The target is an archaeal protein containing a 4-vinyl reductase (4VR) domain. The site of interest spans a set of its strands and the loops and helices around them, offering both nonpolar side chains and polar groups.

Target sequence: MRFVRISQPELDKIRKLYESVMSQASHGLFYREGTALGKIIVEMAREDRENFLGTASRLIKGRGWVDDIAFQKDSVIAKGSIETVDSATEPTCHRLRGIIHAVAEEAFDKKLICMEVLCKSTGHAYCEFNLGEMEEVEYVGSESADG

We begin with a helical minibinder of 76 residues: NNEKRLKKIQKALIQIYAKLEEYPDDKEAQELKREIYSVPRLRKKVKKSGYDPKLLKELFKKVKKLFKKFRKFKKR

A model of the two together, with the target as the first chain:
């Protein structure tokens, strides 16, 4: 198997190039790249069904996406994501979000939404992703105020 | 039961996020998405503070304002 090596600064330059050409649409493409890569990780981890999340986490880490990653029922914590930058106003880990999404849907056997809610790029100590089921939910003027 | 209230906020927020992701080139949608990211940060502060009443009130006020803006966005 043959690999290419891309450093974190080089990956940041690629991100900036696509953002300069496509603006916010580039983030959707990075996410889709992530889902494609995540499906490959799912296929590899399926061979270890009794430890699917452990094997998938090891593969994500071993490919260099993160220094560490932990899946919970409704959240995922990632430390040392290669997609973080020194400073940003919004989360930046778009490919990792796609990888996490694909792995989580297989692990929990349901259609999910994956959102990066805290990111090292925006000043947090690590990256946190939240998982939610796809729902038709009325947004709650009537519920939220009464608490 | 403050933990349950924060979980309800998270569930609603992620649905709004998913809807806004359908409009990557819409200026209003992108502005609203930027506002969404401030909620998880404040939610974390609320949890770290042991649910300080002032921070909790600020969180619910921000969430209420965000949901109103989202409802207007959907009506377009």
């Amino acid at each position: 198997m043959r690999f290419v090596r891309i450093s974190q600064p080089e990956l940041d330059k690629i991100r900036k190039l696509y953002e300069s050409v496509m603006s916010q649409a580039s983030h959707g493409l990075f996410y889709r790249e992530g889902t494609a890569l995540g499906k490959i990780i799912v296929e590899m981890a399926r061979e270890d069904r009794e430890n699917f999340l452990g094997t998938a986490s090891r593969l994500i880490k071993g490919r260099g996406w993160v220094d560490d990653i932990a899946f919970q029922k409704d959240s995922v914590i990632a430390k040392g994501s290669i997609e973080t930058v020194d400073s940003a106003t919004e989360p930046t880990c778009h490919r990792l979000r796609g990888i996490i999404h694909a792995v989580a849907e297989e692990a929990f056997d349901k259609k999910l939404i994956c959102m990066e809610v805290l990111c090292k790029s925006t000043g947090h100590a690590y990256c946190e992703f939240n998982l939610g089921e796809m729902e038709e939910v009325e947004y709650v003027g009537s519920e939220s105020a009464d608490g | 039961n403050n933990e349950k209230r924060l979980k309800k906020i998270q569930k609603a927020l992620i649905q709004i996020y998913a809807k806004l992701e359908e409009y990557p080139d819409d200026k209003e949608a992108q502005e609203l998405k930027r506002e969404i990211y401030s909620v998880p940060r404040l939610r974390k502060k609320v949890k770290k503070s042991g649910y300080d009443p002032k921070l909790l009130k600020e969180l619910f006020k921000k969430v209420k304002k965000l949901f109103k803006k989202f409802r207007k966005f959907k009506k377009r």

All structures and binding outcomes here are computed predictions, and none comes from an experiment. Each design makes one or two changes to the binder and is compared with the working design, the best one so far.

## Design 1: I14Y

On the binder's first helix, I14 nestles among the target's I113, M115, N130, L131 and G132. What happens if it becomes tyrosine?

Computed binding goes down sharply, and the binder can no longer be placed reliably. The spot probably cannot accommodate a large ring with a polar tip.

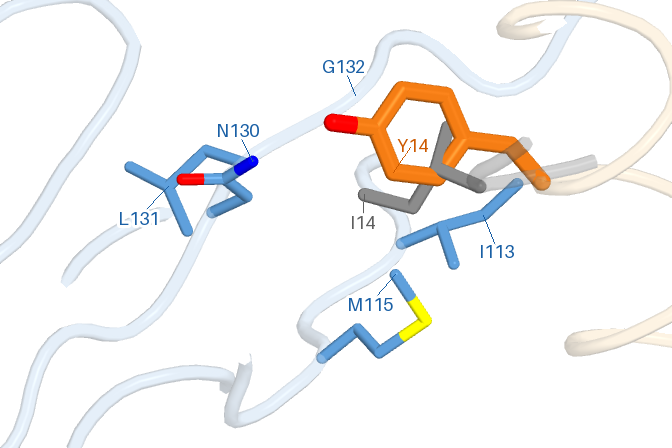
I14Y, with the old side chain in gray, the new one in orange, and target residues I113, M115, N130, L131 and G132 in blue. Dashes in these pictures mark polar contacts in a single prediction; the text counts only contacts that most of the models share.

## Design 2: R34K

R34, on the binder's second helix, rests against the target's E90. Does it matter if lysine supplies the positive charge instead?

The change is predicted to be harmless, though it brings no gain and is not kept. K34 also meets E90, so either long, basic side chain seems to serve.

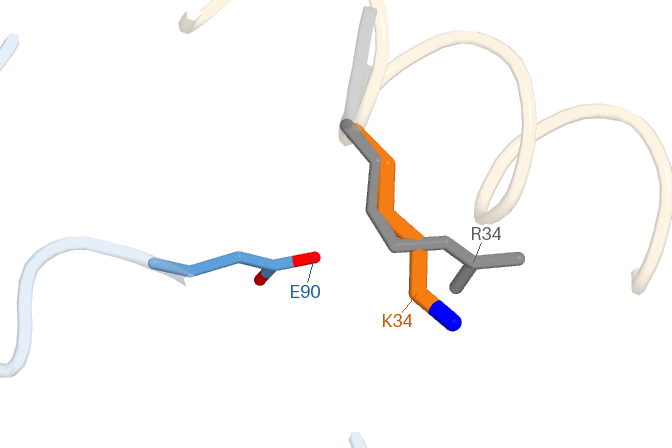
R34K beside the target's E90.

## Design 3: Q15T

The binder's Q15, in helix 1, hydrogen-bonds to the target backbone at E133 and E135 and lies against E135 and V137. How does the shorter threonine compare?

Computed binding holds about level, and Q15 stays. T15 touches the target's M134 and V137 and retains the backbone bond at E135, which may be enough. The binder's K11 also gains a salt bridge to E135.

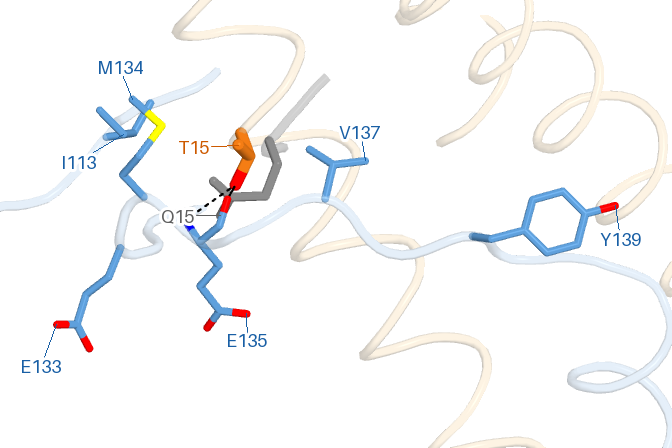
Q15T with target residues including E133, M134, E135 and V137.

## Design 4: Q15A

And if that same glutamine, bonded to the target's E133 and E135, becomes alanine?

This is predicted to diminish binding. A15 still touches the target's V137, but a methyl group cannot form hydrogen bonds. Set beside threonine, it suggests that a polar link to the target backbone matters here.

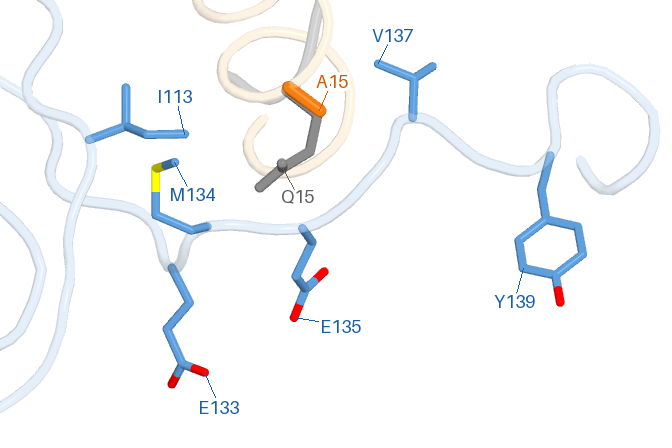
Q15A near the target's E133, E135 and V137.

## Design 5: A12K

A12, in the binder's first helix, has no consistent partner on the target. What does a long, charged lysine do there?

Computed binding is essentially unchanged, so A12 remains. K12 forms a salt bridge with the target's E143, while the binder's R5 and F67 let go of the target's G147 and V140, respectively. Gains and losses may cancel.

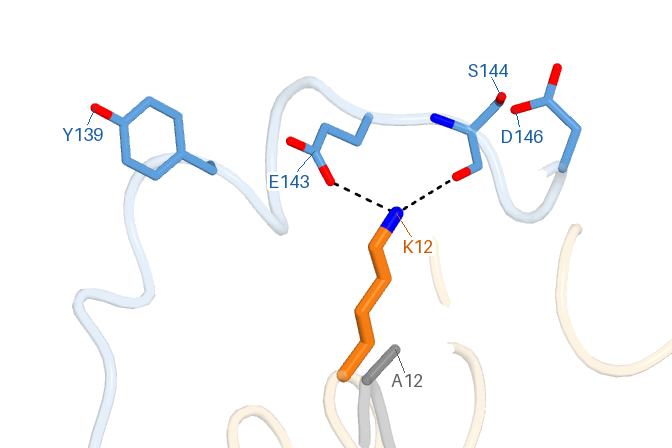
A12K with the target's Y139, E143, S144 and D146.

## Design 6: Q10M

Q10, also in binder helix 1, lies against the target's N130. How does methionine, similar in size but nonpolar, fare in its place?

The change is predicted to be very harmful. M10 only grazes the target's V117 and N130, and the binder's R5 and Q30 lose their contacts. A polar amide is probably the better match for the amide of N130.

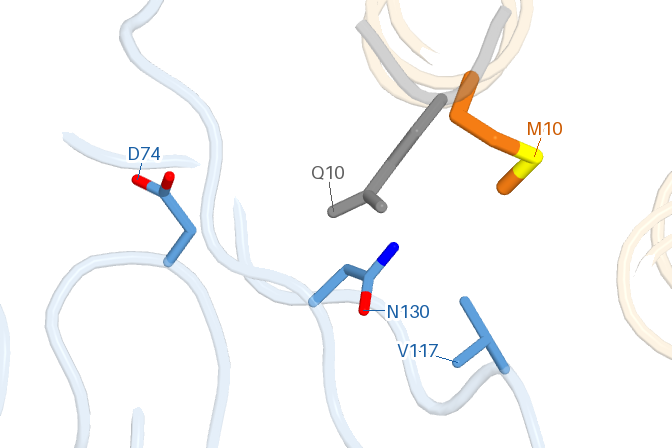
Q10M among target residues D74, V117 and N130.

## Design 7: R34Y and Y37R

On binder helix 2, R34 meets the target's E90, while Y37 covers the target's E90, P91 and M115. What if arginine and tyrosine trade places?

Computed binding drops steeply, leaving no dependable model of the complex. Losing the ring over P91 and M115 is a plausible cause, but this design cannot separate the two changes.

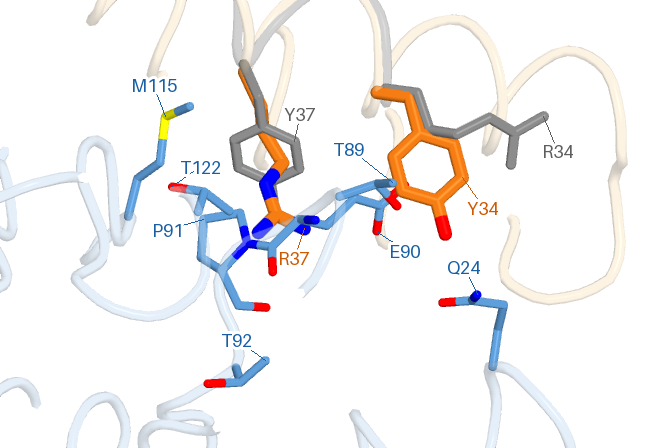
R34Y and Y37R laid onto the earlier design's pose, near the target's E90, P91 and M115.

## Design 8: P40R

The binder's P40, further along helix 2, sits against the target's V117. What follows from putting arginine there?

It is predicted to diminish binding greatly, and no trustworthy bound arrangement emerges. A long, charged side chain probably fits poorly where a compact ring meets a nonpolar valine.

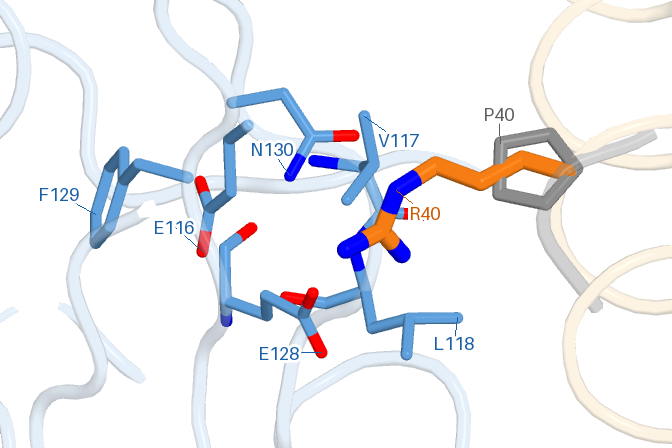
P40R overlaid on the earlier design's pose, with target residues including V117, L118 and E128.

## Design 9: P40A

Alanine is small and usually suits a helix better than proline. How does it do in P40's place against the target's V117?

Computed binding goes down, though less than with arginine. A40 still touches V117, but other contacts shift. The target's M115 exchanges the binder's Y37 for I36, the binder's K44 pairs with the target's E128, and the binder's R5 comes away. Proline may help set the local shape that seats this helix.

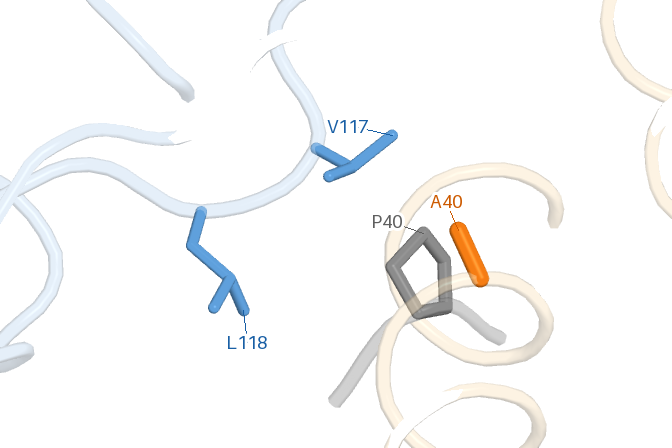
P40A beside the target's V117 and L118.

## Design 10: Q10A and A12G

Back on binder helix 1, Q10 touches the target's N130 and A12 has no regular contact. What comes of trimming them to alanine and glycine?

Together the changes are predicted to be very harmful. A10 loses touch with the target, G12 merely brushes the target's V140, and the binder's R43 loses its hydrogen bond to N130. Weaker engagement of N130 or a helix loosened by glycine could be responsible.

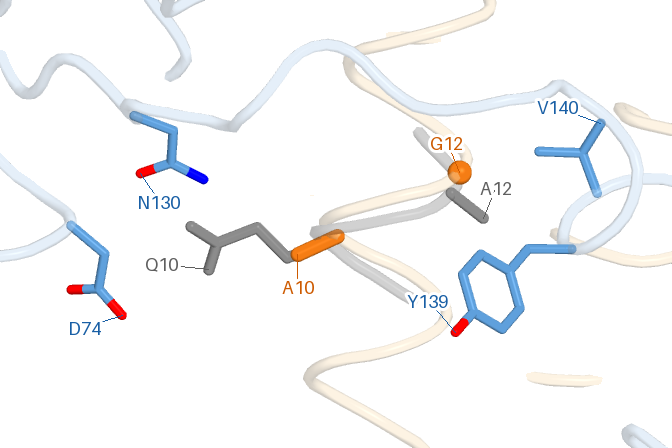
Q10A and A12G with the target's D74, N130, Y139 and V140.

## Design 11: R5Y

Near the start of binder helix 1, R5 touches the target's terminal G147 and hydrogen-bonds to its backbone. Does tyrosine make a difference?

Computed binding hardly moves, although Y5 finds no lasting partner. Chain ends are often mobile, so that bond may be worth little. The starting sequence is still the working design.

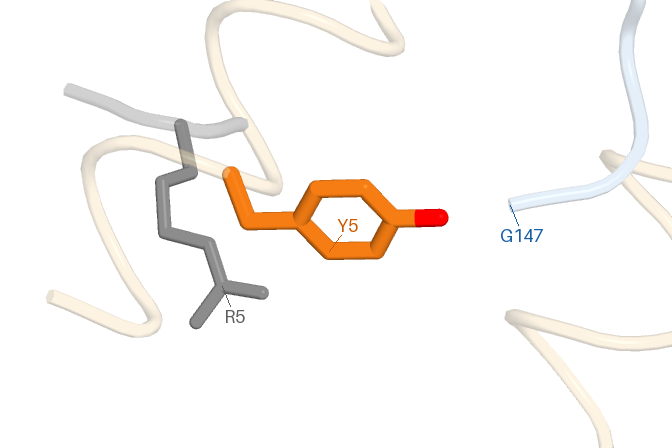
R5Y and the target's G147.

## Design 12: I36L

I36, on binder helix 2, only just reaches the target's M115. What does its isomer leucine do?

The change is predicted to boost binding, and L36 enters the working design. It settles against M115, while the binder's R41 gains contact with the target's H124. Moving the branch one carbon further from the backbone probably brings more nonpolar surface to the methionine.

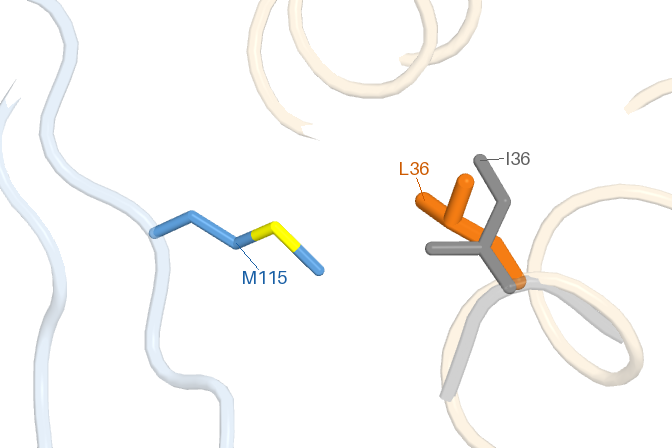
I36L next to the target's M115.

## Design 13: R41E

R41, on the same binder helix, now leans on the target's H124. What if glutamate reverses its charge?

Computed binding goes up, and E41 is carried forward with L36. It touches H124 just as arginine does, so the contacts do not explain the gain. A shorter, acidic side chain may be a better neighbor for this histidine-bearing loop.

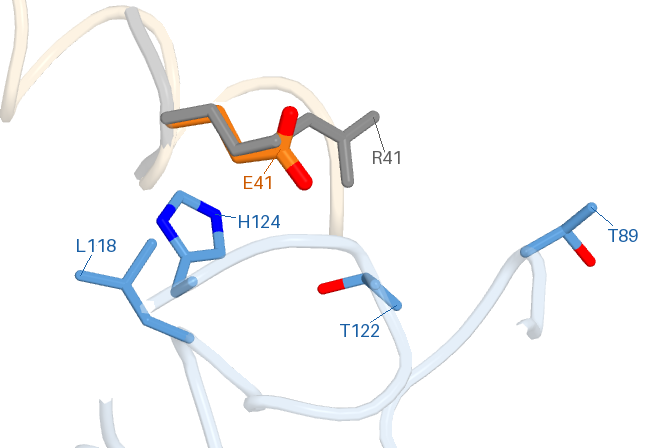
R41E with target residues T89, L118, T122 and H124.

## Design 14: Y37R

The binder's Y37 still lies across the target's E90, P91 and M115. How does arginine fare there when the binder's R34 is left alone?

Computed binding falls a long way, and the binder's placement becomes uncertain. This change is thus damaging by itself. Arginine could in principle pair with E90, but the proline and methionine probably need a broad, uncharged surface.

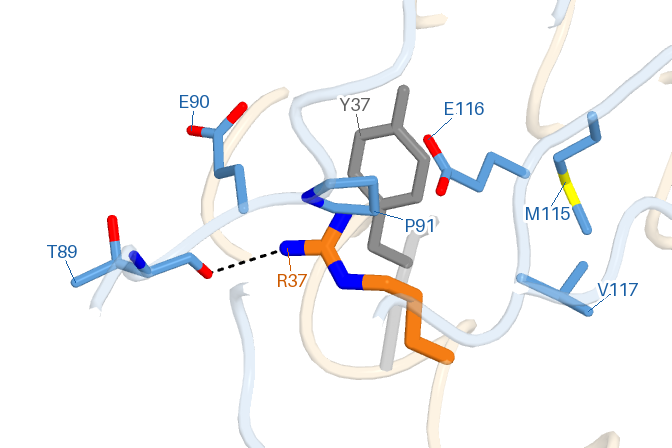
Y37R near the target's E90, P91 and M115.

## Design 15: Q10Y and I14V

In binder helix 1, Q10 meets the target's N130, and I14 spans the target's strands at I113, M115 and N130 through G132. What if the first grows to tyrosine while the second shrinks to valine?

The pair is predicted to diminish binding severely. Y10 scarcely reaches N130, and V14 retains only I113. The binder also loses R43's hydrogen bond to N130 and K7's salt bridge to the target's D74. An underfilled patch, an awkward ring or both could be the cause.

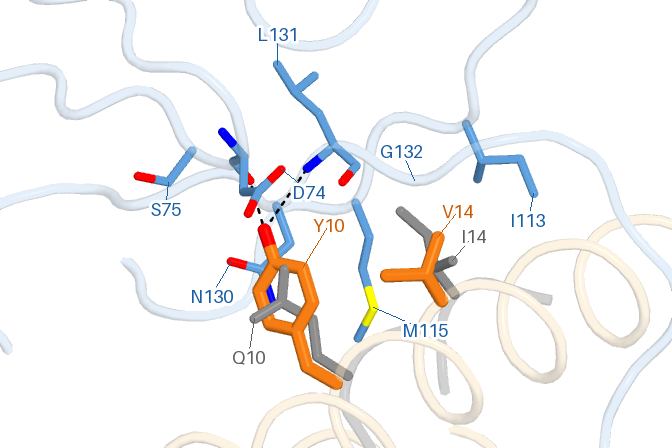
Q10Y and I14V with target residues including D74, I113, M115 and N130.

## Design 16: L36K

L36, in binder helix 2, rests on the target's M115. What is the effect of lysine, with its long carbon chain and charged tip?

It is predicted to be very harmful, and the complex has no reliable modelled arrangement. The likely cost is placing a charge against methionine, in a spot that accepts the nonpolar isoleucine and leucine.

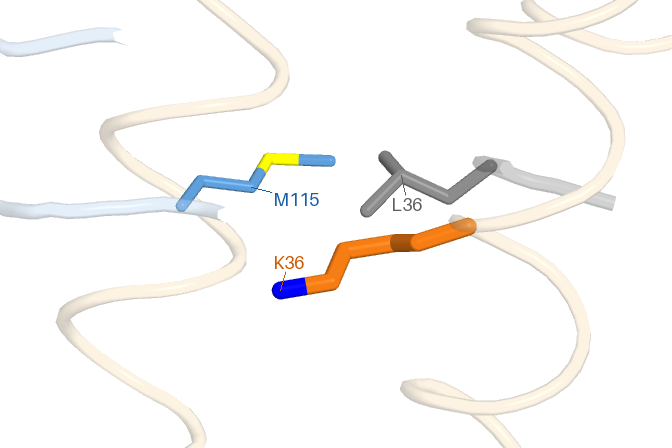
L36K beside the target's M115.

## Design 17: I14L and K44H

The binder's I14 contacts the target's I113, M115, N130, L131 and G132, while K44, in binder helix 2, hydrogen-bonds to the target's H124. How do leucine at 14 and histidine at 44 fare together?

They are predicted to be helpful, and both join the working design. L14 keeps all those neighbors except G132, and H44 lies against the target's L118 and H124. The binder's E41 gains hydrogen bonds to the target's T122 and H124, while its R34 eases away from the target's E90. A closer fit around the H124 loop may explain the gain, but neither change can be credited alone.

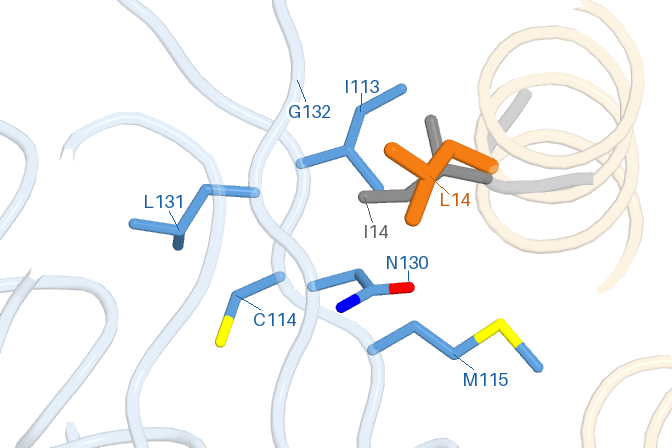
I14L among target residues including I113, M115, N130 and L131.

## Design 18: R34K

On binder helix 2, R34 now only skims the target's E90. Does lysine behave differently in this setting?

Computed binding again stays about the same, and R34 is retained. K34 makes only glancing contact with the target's Q24 and E90, which fits a position at the rim of the interface.

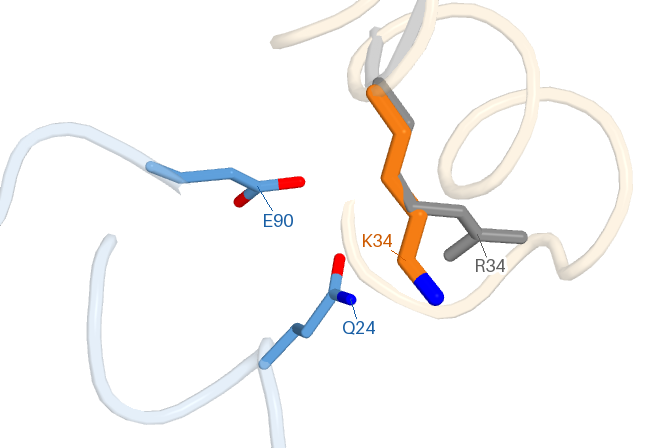
R34K with the target's Q24 and E90.

## Design 19: Y37S

The binder's Y37 presents a ring and a hydroxyl to the target's E90, P91 and M115. What happens with serine, which has the hydroxyl without the ring?

Computed binding goes down, so Y37 stays. S37 has only faint contact with the target's T89, E90 and P91 and does not reach M115. Together with the arginine result, this points to the aromatic ring as the useful feature.

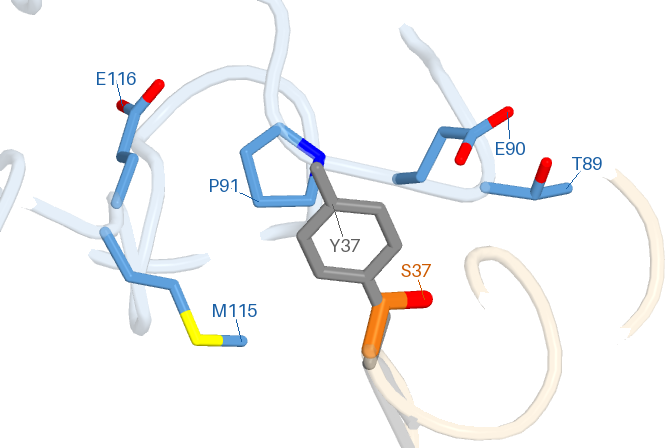
Y37S near target residues T89, E90, P91 and M115.

## What this target wants

The best design overall carries I14L, I36L, R41E and K44H, and its computed binding is far better than that of the starting design.

Its sequence: NNEKRLKKIQKALLQIYAKLEEYPDDKEAQELKRELYSVPELRHKVKKSGYDPKLLKELFKKVKKLFKKFRKFKKR

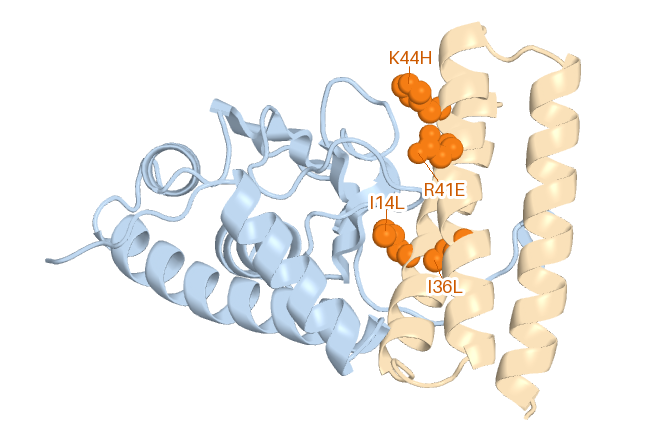
The whole final complex, with the target in pale blue, the binder in pale orange and the side chains that differ from the start as orange spheres.

The predictions favor a closely fitted, nonpolar center around the target's M115, which the binder's L14, Y17, L36 and Y37 all touch in a confidently modelled interface. Binder position 14 suits isoleucine or leucine, 36 does best with leucine, and 37 favors the tyrosine ring. At 40, proline against the target's V117 outperforms both alanine and arginine.

Around that center, they favor well-matched polar groups. The binder's Q10 hydrogen-bonds to the target's N130 in the final model, and position 15 takes glutamine or threonine to bond with the target backbone at E135. Facing the target's H124 loop, glutamate is preferred to arginine at 41, and histidine fits at 44, although it is tested only alongside L14. The binder's Y17 and E21 also engage the target's R97, but no change probes their importance.

The changes tried singly at binder positions 5, 12 and 34 make little predicted difference, even when one adds a salt bridge. What the predictions advise against is a positive charge at 36, 37 or 40, tyrosine at 14, a small serine at 37, and the loss of a polar side chain at 10 or 15.